Biochemist: The target is a START-like domain-containing protein from the Bacteroidota/Chlorobiota group.

Target sequence: MFLVLDFYYIFNILKKNHLMSKQKFVGEYPINASRKMLFPYLSTASGLCEWFADDVNINNINKTLIFIVDGEERIARIDSVKKNRHVKFSFLEDGEVKKDHDYLEFRLEINELTQSVFIRIVEYTETDDLEESFQIWDNLLSQLKEIIGA

Starting minibinder: NPASRAAEAQADRVVAWGERVAARDDATAGELAGALAQLMYYYLKFRDAGVSDRSLKRILRLIIYFLRELLPYLPEEDRRPIRRIIRRLEELV

Folding the sequences together gives this model.
């Protein structure tokens, strides 16, 4: 009884002090494929369009991608890339990467015990439902696995 | 009870996640607050699902940890009530 009231009070204090702004989701998904096979699906407009977004447009001059998901546009800059290893997208607001911006990072790693490949996903954005984030990524990665036959 | 075993396994996953966040030295205040909020949500969910007292206490210890880590980000007027809550939570672990 009092515990629920204490948790409610804590929640309100966090909101009052603007601490509830962004969350960092980290997911790890084993994939039965090589990092070389996987990397184009994480790093190219055509590859991402097959599983991650409804459409992806590229601006080679600005090194930006425009993701279309459920009719909503999100524009990102490719912040860093290492072939067959990782890619990081920083999302723009008003044409620029602001302080504390949203980002999405894919990392291709090998489990040292099993020698199997996995994708580590880091998503930093405003969300208040971690379990929903797990569900969304579980579904997306199931689609990717089906496409590559893994 | 299969439903209780499933909730207990989920509690283990949530605890492991919370411990990974707690082990980071680069967590932002927003990430600490998000972890705290999620752990409070899961504590109530798992309590209602009949998760073991041992697992619930592991979650409470994480909640206490994140509350303490957040104190420096709060103004003085908010710290005293939060410290009172921490003391109450410590009686439950």
């Amino acid at each position: 009884m009092f515990l629920v009231l204490d948790f409610y009070y804590i929640f309100n204090i966090l909101k009052k002090n603007h601490l509830m702004s962004k969350q960092k989701f980290v997911g790890e998904y084993p994939i039965n494929a090589s990092r070389k096979m996987l990397f184009p699906y994480l790093s190219t407009a055509s590859g991402l369009c097959e599983w991650f977004a409804d459409d992806v447009n590229i601006n080679n001059i600005n090194k930006t991608l425009i993701f279309i998901v459920d009719g909503e546009e999100r524009i990102a800059r490719i912040d860093s890339v290492k072939k067959n290893r990782h890619v990081k997208f920083s999302f723009l607001e008003d044409g620029e990467v602001k302080k504390d911006h949203d980002y999405l990072e894919f990392r291709l790693e090998i489990n040292e015990l099993t020698q199997s490949v996995f994708i580590r996903i880091v998503e930093y954005t405003e969300t208040d439902d971690l379990e929903e984030s797990f569900q969304i990524w579980d579904n997306l990665l199931s689609q990717l696995k089906e496409i590559i036959g893994a | 009870n299969p439903a209780s075993r499933a909730a207990e396994a989920q509690a283990d996953r949530v605890v492991a996640w919370g411990e990974r966040v707690a082990a980071r030295d680069d967590a932002t205040a927003g990430e600490l607050a998000g972890a705290l909020a999620q752990l409070m949500y899961y504590y109530l969910k798992f309590r209602d699902a009949g998760v073991s007292d041992r697992s619930l206490k592991r979650i409470l210890r994480l909640i206490i940890y994140f509350l303490r880590e957040l104190l420096p980000y709060l103004p003085e007027e908010d710290r005293r009530p939060i410290r009172r809550i921490i003391r109450r939570l410590e009686e439950l672990v």

All structures and binding changes here are computed from predicted interfaces, not measured.

The first mutant combines p.Gln10Lys, p.Ala37Tyr, p.Leu70Ile and p.Ile85Tyr. On the target, Gln10 has no steady partner, Ala37 meets Phe11, Leu70 grazes Leu14 and Leu19, and Ile85 covers Asp6, Tyr9 and Ile10. Would it bind less well than the starting design?

Structural biologist: Yes, less well, by prediction. Binder Tyr37 adds target Met20 and Tyr85 keeps the same partners, but neighbouring packing against target Tyr9 and Ile10 disappears. The larger rings may crowd the interface.

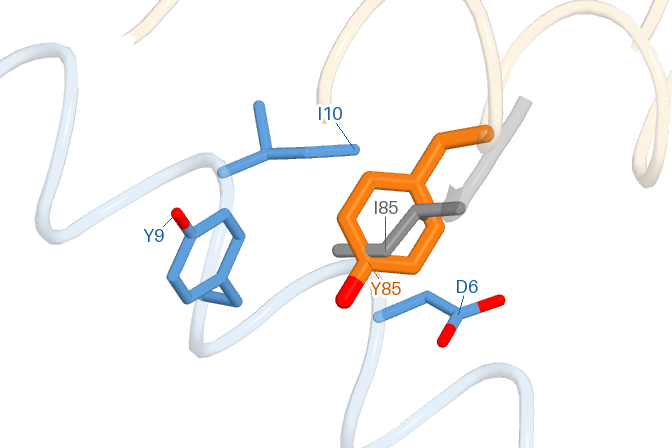
Replacement p.Ile85Tyr beside target Asp6, Tyr9 and Ile10, with the old side chain gray, the new orange and the target's residues blue. Dashes in these pictures mark polar contacts in a single prediction; some don't hold up in repeat predictions, and the text doesn't count them.

Biochemist: In helix 4, Asp78 touches target Ile13, Lys16 and Asn17, and Ile82 touches target Tyr9. How do p.Asp78Ser and p.Ile82Glu affect the bound state?

Structural biologist: It is predicted to be destabilised. Binder Ser78 loses the salt bridge to Lys16 and the hydrogen bond to Asn17, while Glu82 finds no lasting partner. Serine is probably too short, and it lacks the charge.

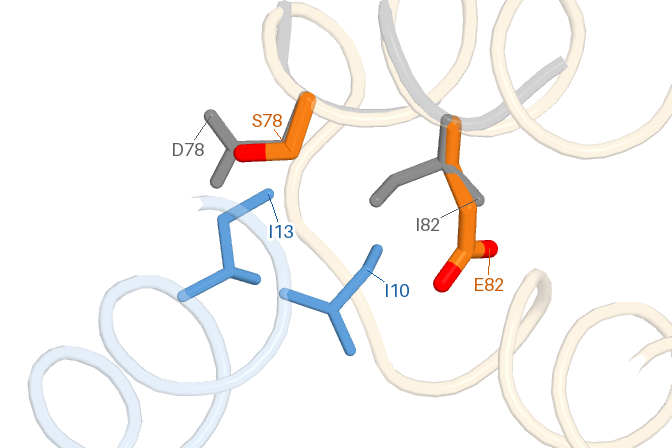
Replacements p.Asp78Ser and p.Ile82Glu near target Ile10 and Ile13.

Biochemist: Next come p.Arg24Trp, p.Glu31Tyr, p.Gln38Tyr and p.Ile85Arg. Binder Arg24 sits near target Lys24, which Glu31 bridges; Gln38 brushes target Leu130, and Ile85 lies against target Asp6, Tyr9 and Ile10. Stronger binder, weaker binder or no change?

Structural biologist: A weaker predicted binder. Tyr38 reaches target Phe134 and Arg85 pairs with Asp6, but the Lys24 bridge and position 85's packing on Ile10 vanish. Those losses may outweigh the gains.

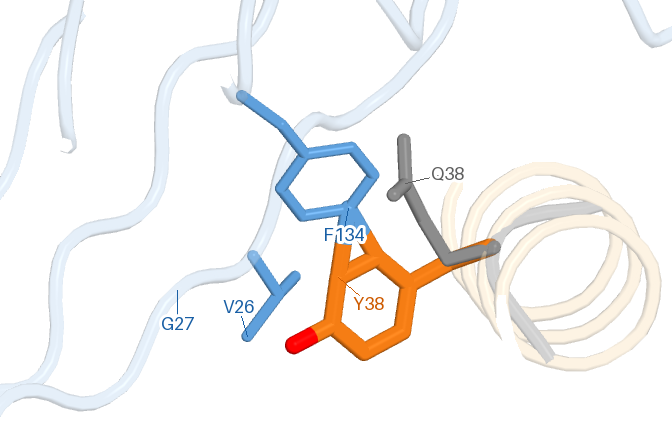
Replacement p.Gln38Tyr with target Val26, Gly27 and Phe134.

Biochemist: Binder Asp12 and Arg20 have no steady partners, Gln38 skims target Leu130, and Leu44 meets target Val4 and Phe7. Is binding up, down or flat after p.Asp12Glu, p.Arg20Glu, p.Gln38Met and p.Leu44Gln?

Structural biologist: Up, in the prediction, so this becomes the parent sequence. Binder Met38 nestles among target Phe25, Val26, Leu130 and Phe134, and Glu20 bridges target Arg120. Glu12 stays unengaged, and Gln44 keeps only Phe7. A flexible hydrophobic chain and a complementary charge both plausibly help, though neither is isolated.

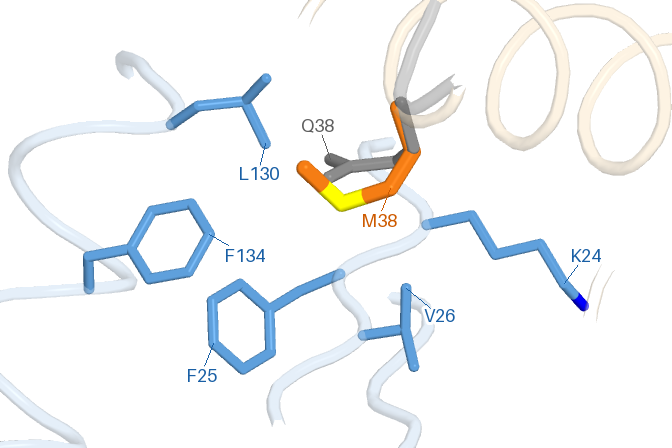
Replacement p.Gln38Met among target Phe25, Val26, Leu130 and Phe134.

Biochemist: In helix 1, Arg13 bridges target Glu28 and touches Phe118, while Val14 has no steady contact. Would p.Arg13Phe with p.Val14His bind less well than the parent sequence?

Structural biologist: Yes, weaker binding is expected. Both rings rest on Glu28, but its salt bridge goes, as does binder Glu20's bridge to target Arg120. Bulky rings may unsettle this partly polar surface.

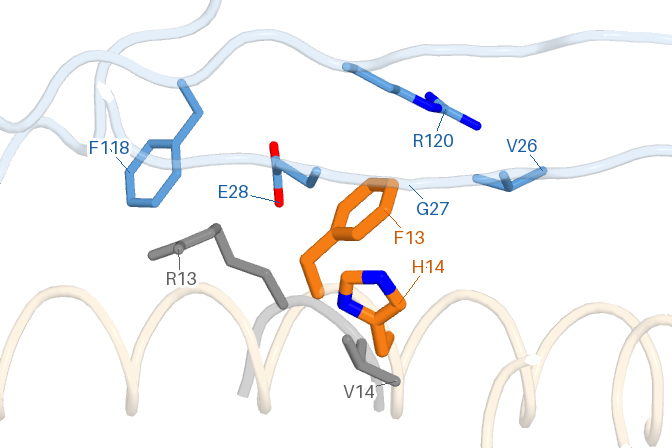
Replacements p.Arg13Phe and p.Val14His near target Val26, Glu28 and Arg120.

Biochemist: Binder Val21 only grazes target Lys24, and Lys45 has no steady partner. What do p.Val21Glu and p.Lys45Arg do to the bound state?

Structural biologist: The model has it greatly stabilised, and both enter the parent sequence. Binder Glu21 forms a salt bridge with Lys24, and Arg45 with target Glu131. Matching charges probably explains the gain, though the credit cannot be divided.

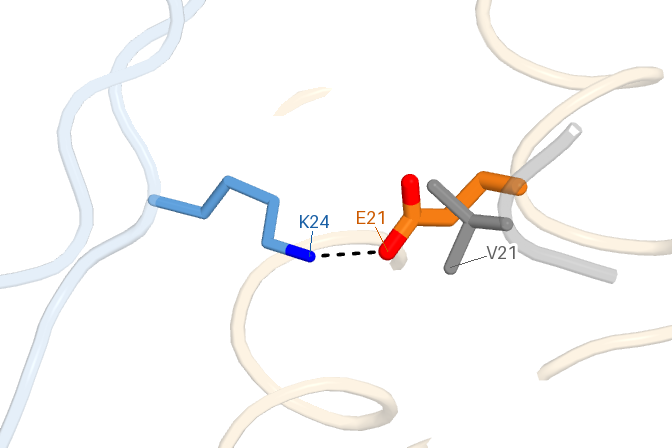
Replacement p.Val21Glu beside target Lys24.

Biochemist: Binder Met38 touches target Phe25, Val26, Leu130 and Phe134; Leu67, in helix 3, touches target Ile10. Where do p.Met38Phe and p.Leu67Tyr fall: stronger, weaker or unchanged?

Structural biologist: Much weaker, as computed. Binder Phe38 contacts only target Val26 and Gly27, while Tyr67 stays on Ile10. A rigid ring may be unable to follow the space that methionine fills.

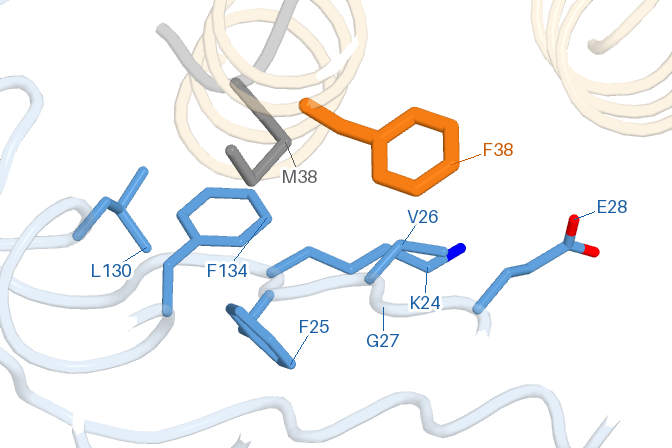
Replacement p.Met38Phe with target Phe25, Val26, Gly27, Leu130 and Phe134.

Biochemist: Binder Tyr42 hydrogen-bonds to the target's Val26 backbone and leans on Phe134. Loop residue Leu74 covers target Ile13 and Asn17. Up, down or flat with p.Tyr42Arg and p.Leu74Arg?

Structural biologist: Sharply down in the prediction, and the binder shifts position. Arg42 bridges target Asp138 and Arg74 hydrogen-bonds to Asn17, but these apparently cannot replace the backbone bond and hydrophobic packing they give up.

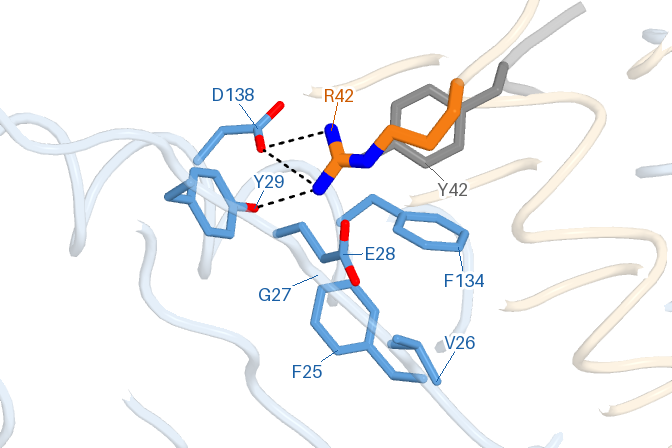
Replacement p.Tyr42Arg near target Val26, Phe134 and Asp138.

Biochemist: Binder Tyr41 lies against target Leu130 and Phe134 and hydrogen-bonds to Glu131; Leu89 brushes target Leu3. Would p.Tyr41Met with p.Leu89Phe weaken binding?

Structural biologist: Yes, according to the model. Binder Phe89 spreads over target Leu3, Asp6, Phe7 and Ile10, but Met41 cannot make the hydrogen bond, and Glu31's bridge to target Lys24 lapses. Extra packing seemingly fails to compensate.

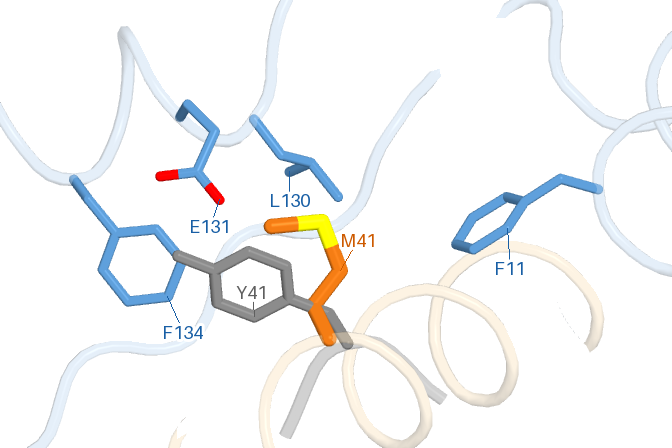
Replacement p.Tyr41Met with target Leu130, Glu131 and Phe134.

Biochemist: Binder Glu31 bridges target Lys24 and hydrogen-bonds with Tyr103 and Tyr124; Arg47 skims target Met1 and Leu3. How does the bound state respond to p.Glu31Ile and p.Arg47Phe?

Structural biologist: It is strongly destabilised in the prediction. Binder Phe47 settles on Met1, but Ile31 holds nothing steadily. Removing the carboxylate probably dismantles a polar anchor.

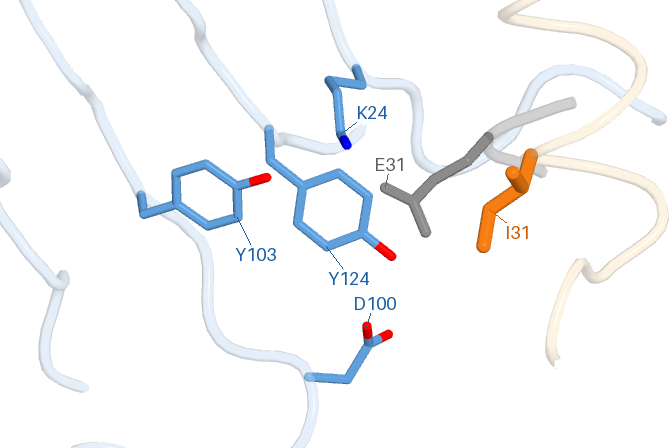
Replacement p.Glu31Ile near target Lys24, Tyr103 and Tyr124.

Biochemist: Take p.Arg24Phe, p.Glu31Val, p.Met38Val and p.Ile85Trp. Binder Arg24 and Glu31 flank target Lys24, Met38 fills the patch around target Phe25, and Ile85 covers target Asp6, Tyr9 and Ile10. Stronger, weaker or the same?

Structural biologist: Far weaker, by prediction. Binder Phe24 and Val31 lack stable partners, Val38 touches only target Phe134, and Trp85 trades Asp6 for Phe7. Losing the polar anchor while shortening position 38 is the likely cost.

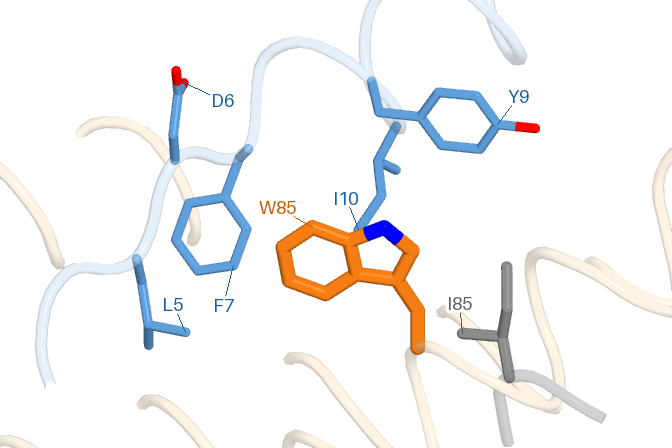
Replacement p.Ile85Trp with target Asp6, Phe7, Tyr9 and Ile10.

Biochemist: In helix 2, Ala35 grazes target Lys24 and Ala37 touches target Met20. Does binding rise, fall or hold after p.Ala35Tyr and p.Ala37Tyr?

Structural biologist: It is predicted to fall. Binder Tyr35 reaches target Lys24 and Val26, and Tyr37 adds target Phe11, Gln23 and Leu130. Yet Glu31 loses its Lys24 bridge and Met38 loses target Phe134, suggesting the rings displace useful neighbours.

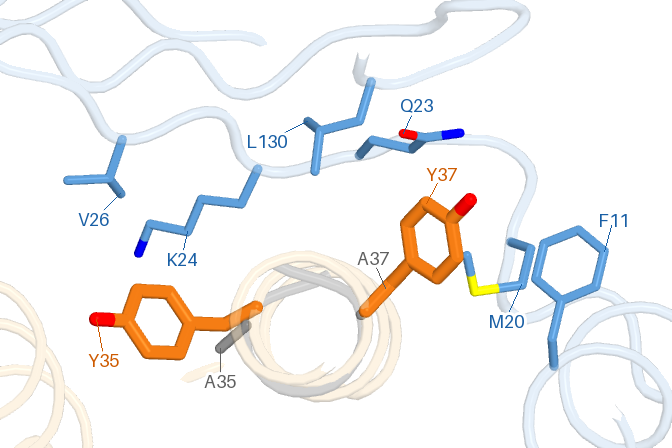
Replacements p.Ala35Tyr and p.Ala37Tyr near target Phe11, Met20, Lys24 and Val26.

Biochemist: Binder Met40 rests on target Phe7 and Ile10, and Leu67 on Ile10. Would p.Met40Ile with p.Leu67Tyr bind less well?

Structural biologist: Yes, much less well in the model. Both keep their partners, and Ile40 adds target Leu5, so the local contacts don't explain it. Binder Tyr67 has now appeared in two large drops, though never alone.

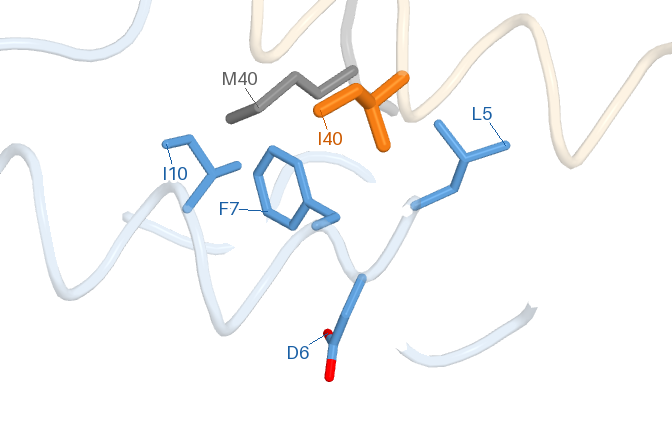
Replacement p.Met40Ile with target Leu5, Phe7 and Ile10.

Biochemist: Binder Met40 again starts on target Phe7 and Ile10, while Arg88 bridges target Asp6. What is the impact of p.Met40Leu and p.Arg88Tyr on the bound state?

Structural biologist: Predicted destabilisation. Binder Leu40 adds target Phe2 and Phe11, and Tyr88 turns to target Met1 and Phe2. The lost Asp6 bridge may matter, as may branching at position 40.

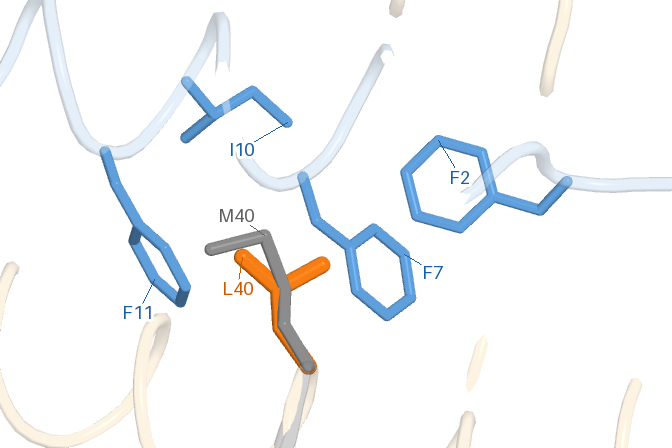
Replacement p.Met40Leu with target Phe2, Phe7, Ile10 and Phe11.

Biochemist: Binder Arg13 pairs with target Glu28, and Tyr43 lies on target Leu3 and Phe7. Are p.Arg13Gln and p.Tyr43Phe together stronger, weaker or neutral?

Structural biologist: Stronger, as modelled, and both join the parent sequence. Binder Gln13 touches Glu28 and target Phe118 and hydrogen-bonds to Asn111, while helix 1 gains target Leu113. Phe43 keeps its partners without the hydroxyl. The Glu28 bridge seems dispensable when a neutral polar chain can bond nearby, which phenylalanine at position 13 cannot do.

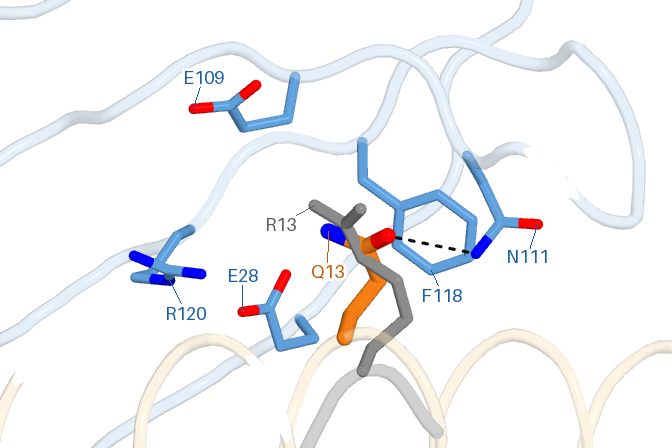
Replacement p.Arg13Gln with target Glu28, Asn111 and Phe118.

Biochemist: Binder Phe43 covers target Leu3 and Phe7, and Glu77 bridges target Lys16. Up, down or flat after p.Phe43Leu and p.Glu77Arg?

Structural biologist: Down, by prediction. Binder Leu43 loses Leu3, and Arg77 puts a positive charge beside Lys16. Reduced packing and repulsion could both contribute.

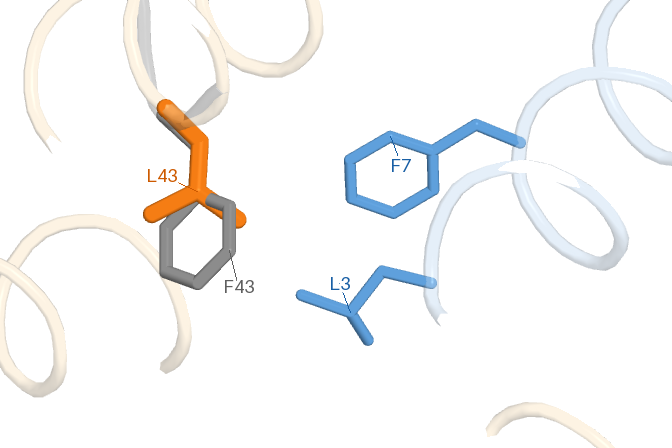
Replacement p.Phe43Leu with target Leu3 and Phe7.

Biochemist: Binder Tyr42 holds the target's Val26 backbone and Phe134, while Pro81 touches target Tyr9. Would p.Tyr42Met with p.Pro81Leu bind less well than the parent sequence?

Structural biologist: Yes, a large drop is predicted. Binder Met42 keeps Phe134 but loses the backbone hydrogen bond, and Leu81 moves to target Ile13. Arginine at position 42 loses that bond too, which suggests the tyrosine hydroxyl matters.

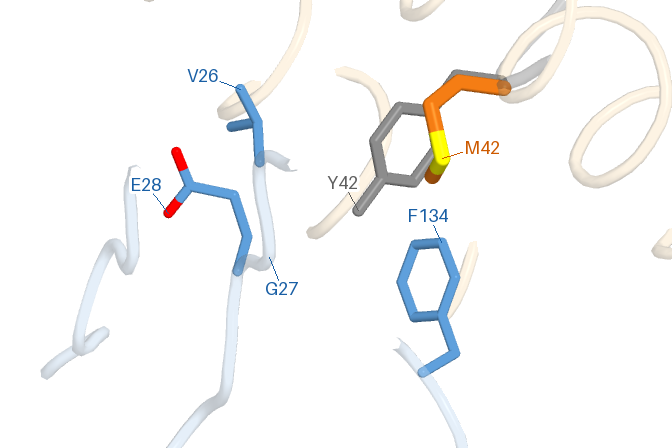
Replacement p.Tyr42Met near target Val26 and Phe134.

Biochemist: Which design comes out best overall?

Structural biologist: The one carrying p.Asp12Glu, p.Arg13Gln, p.Arg20Glu, p.Val21Glu, p.Gln38Met, p.Tyr43Phe, p.Leu44Gln and p.Lys45Arg. It is predicted to bind far better than the start, with a confidently modelled interface.

Final sequence: NPASRAAEAQAEQVVAWGEEEAARDDATAGELAGALAMLMYYFQRFRDAGVSDRSLKRILRLIIYFLRELLPYLPEEDRRPIRRIIRRLEELV

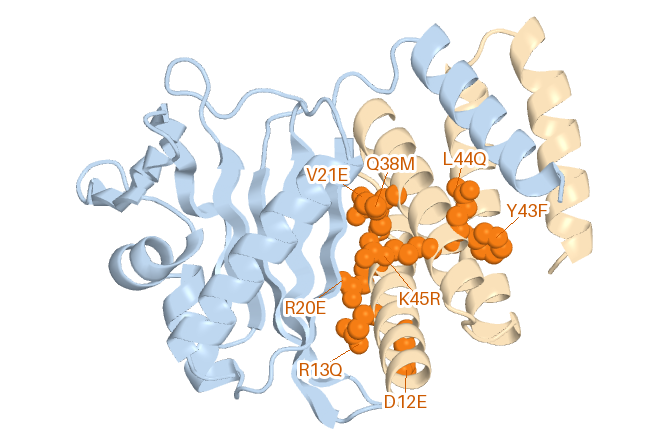
The final complex, with the target pale blue, the binder pale orange and side chains that differ from the start as orange spheres.

Biochemist: So what does this target want from a binder?

Structural biologist: The predictions favor a hydrophobic centre with well-matched polar groups around it, although every mutant combines replacements, so individual roles are inferred.

In the centre, binder Met40, Phe43, Leu67 and Ile85 cover the target's helical face of Leu3, Phe7, Tyr9 and Ile10. Flexible Met38 fits among target Phe25, Val26, Leu130 and Phe134. Binder Tyr41 and Tyr42 combine ring packing with hydrogen bonds to target Glu131 and the Val26 backbone.

Around these, the predictions favor binder acids facing target bases: Glu21 and Glu31 at Lys24, Glu20 at Arg107 and Arg120, and Glu77 and Asp78 at Lys16. Binder Arg88 complements target Asp6, and neutral Gln13 suits target Asn111. Binder Arg45's bridge is absent from the final model, so its role is less certain.

They disfavor removing the acid at binder position 31 or the tyrosine at 42, putting positive charge beside target Lys16, and placing large rings at binder positions 35, 37, 38, 67 or 85. Added contacts repeatedly fail to improve predicted binding when established salt bridges or hydrogen bonds go with them.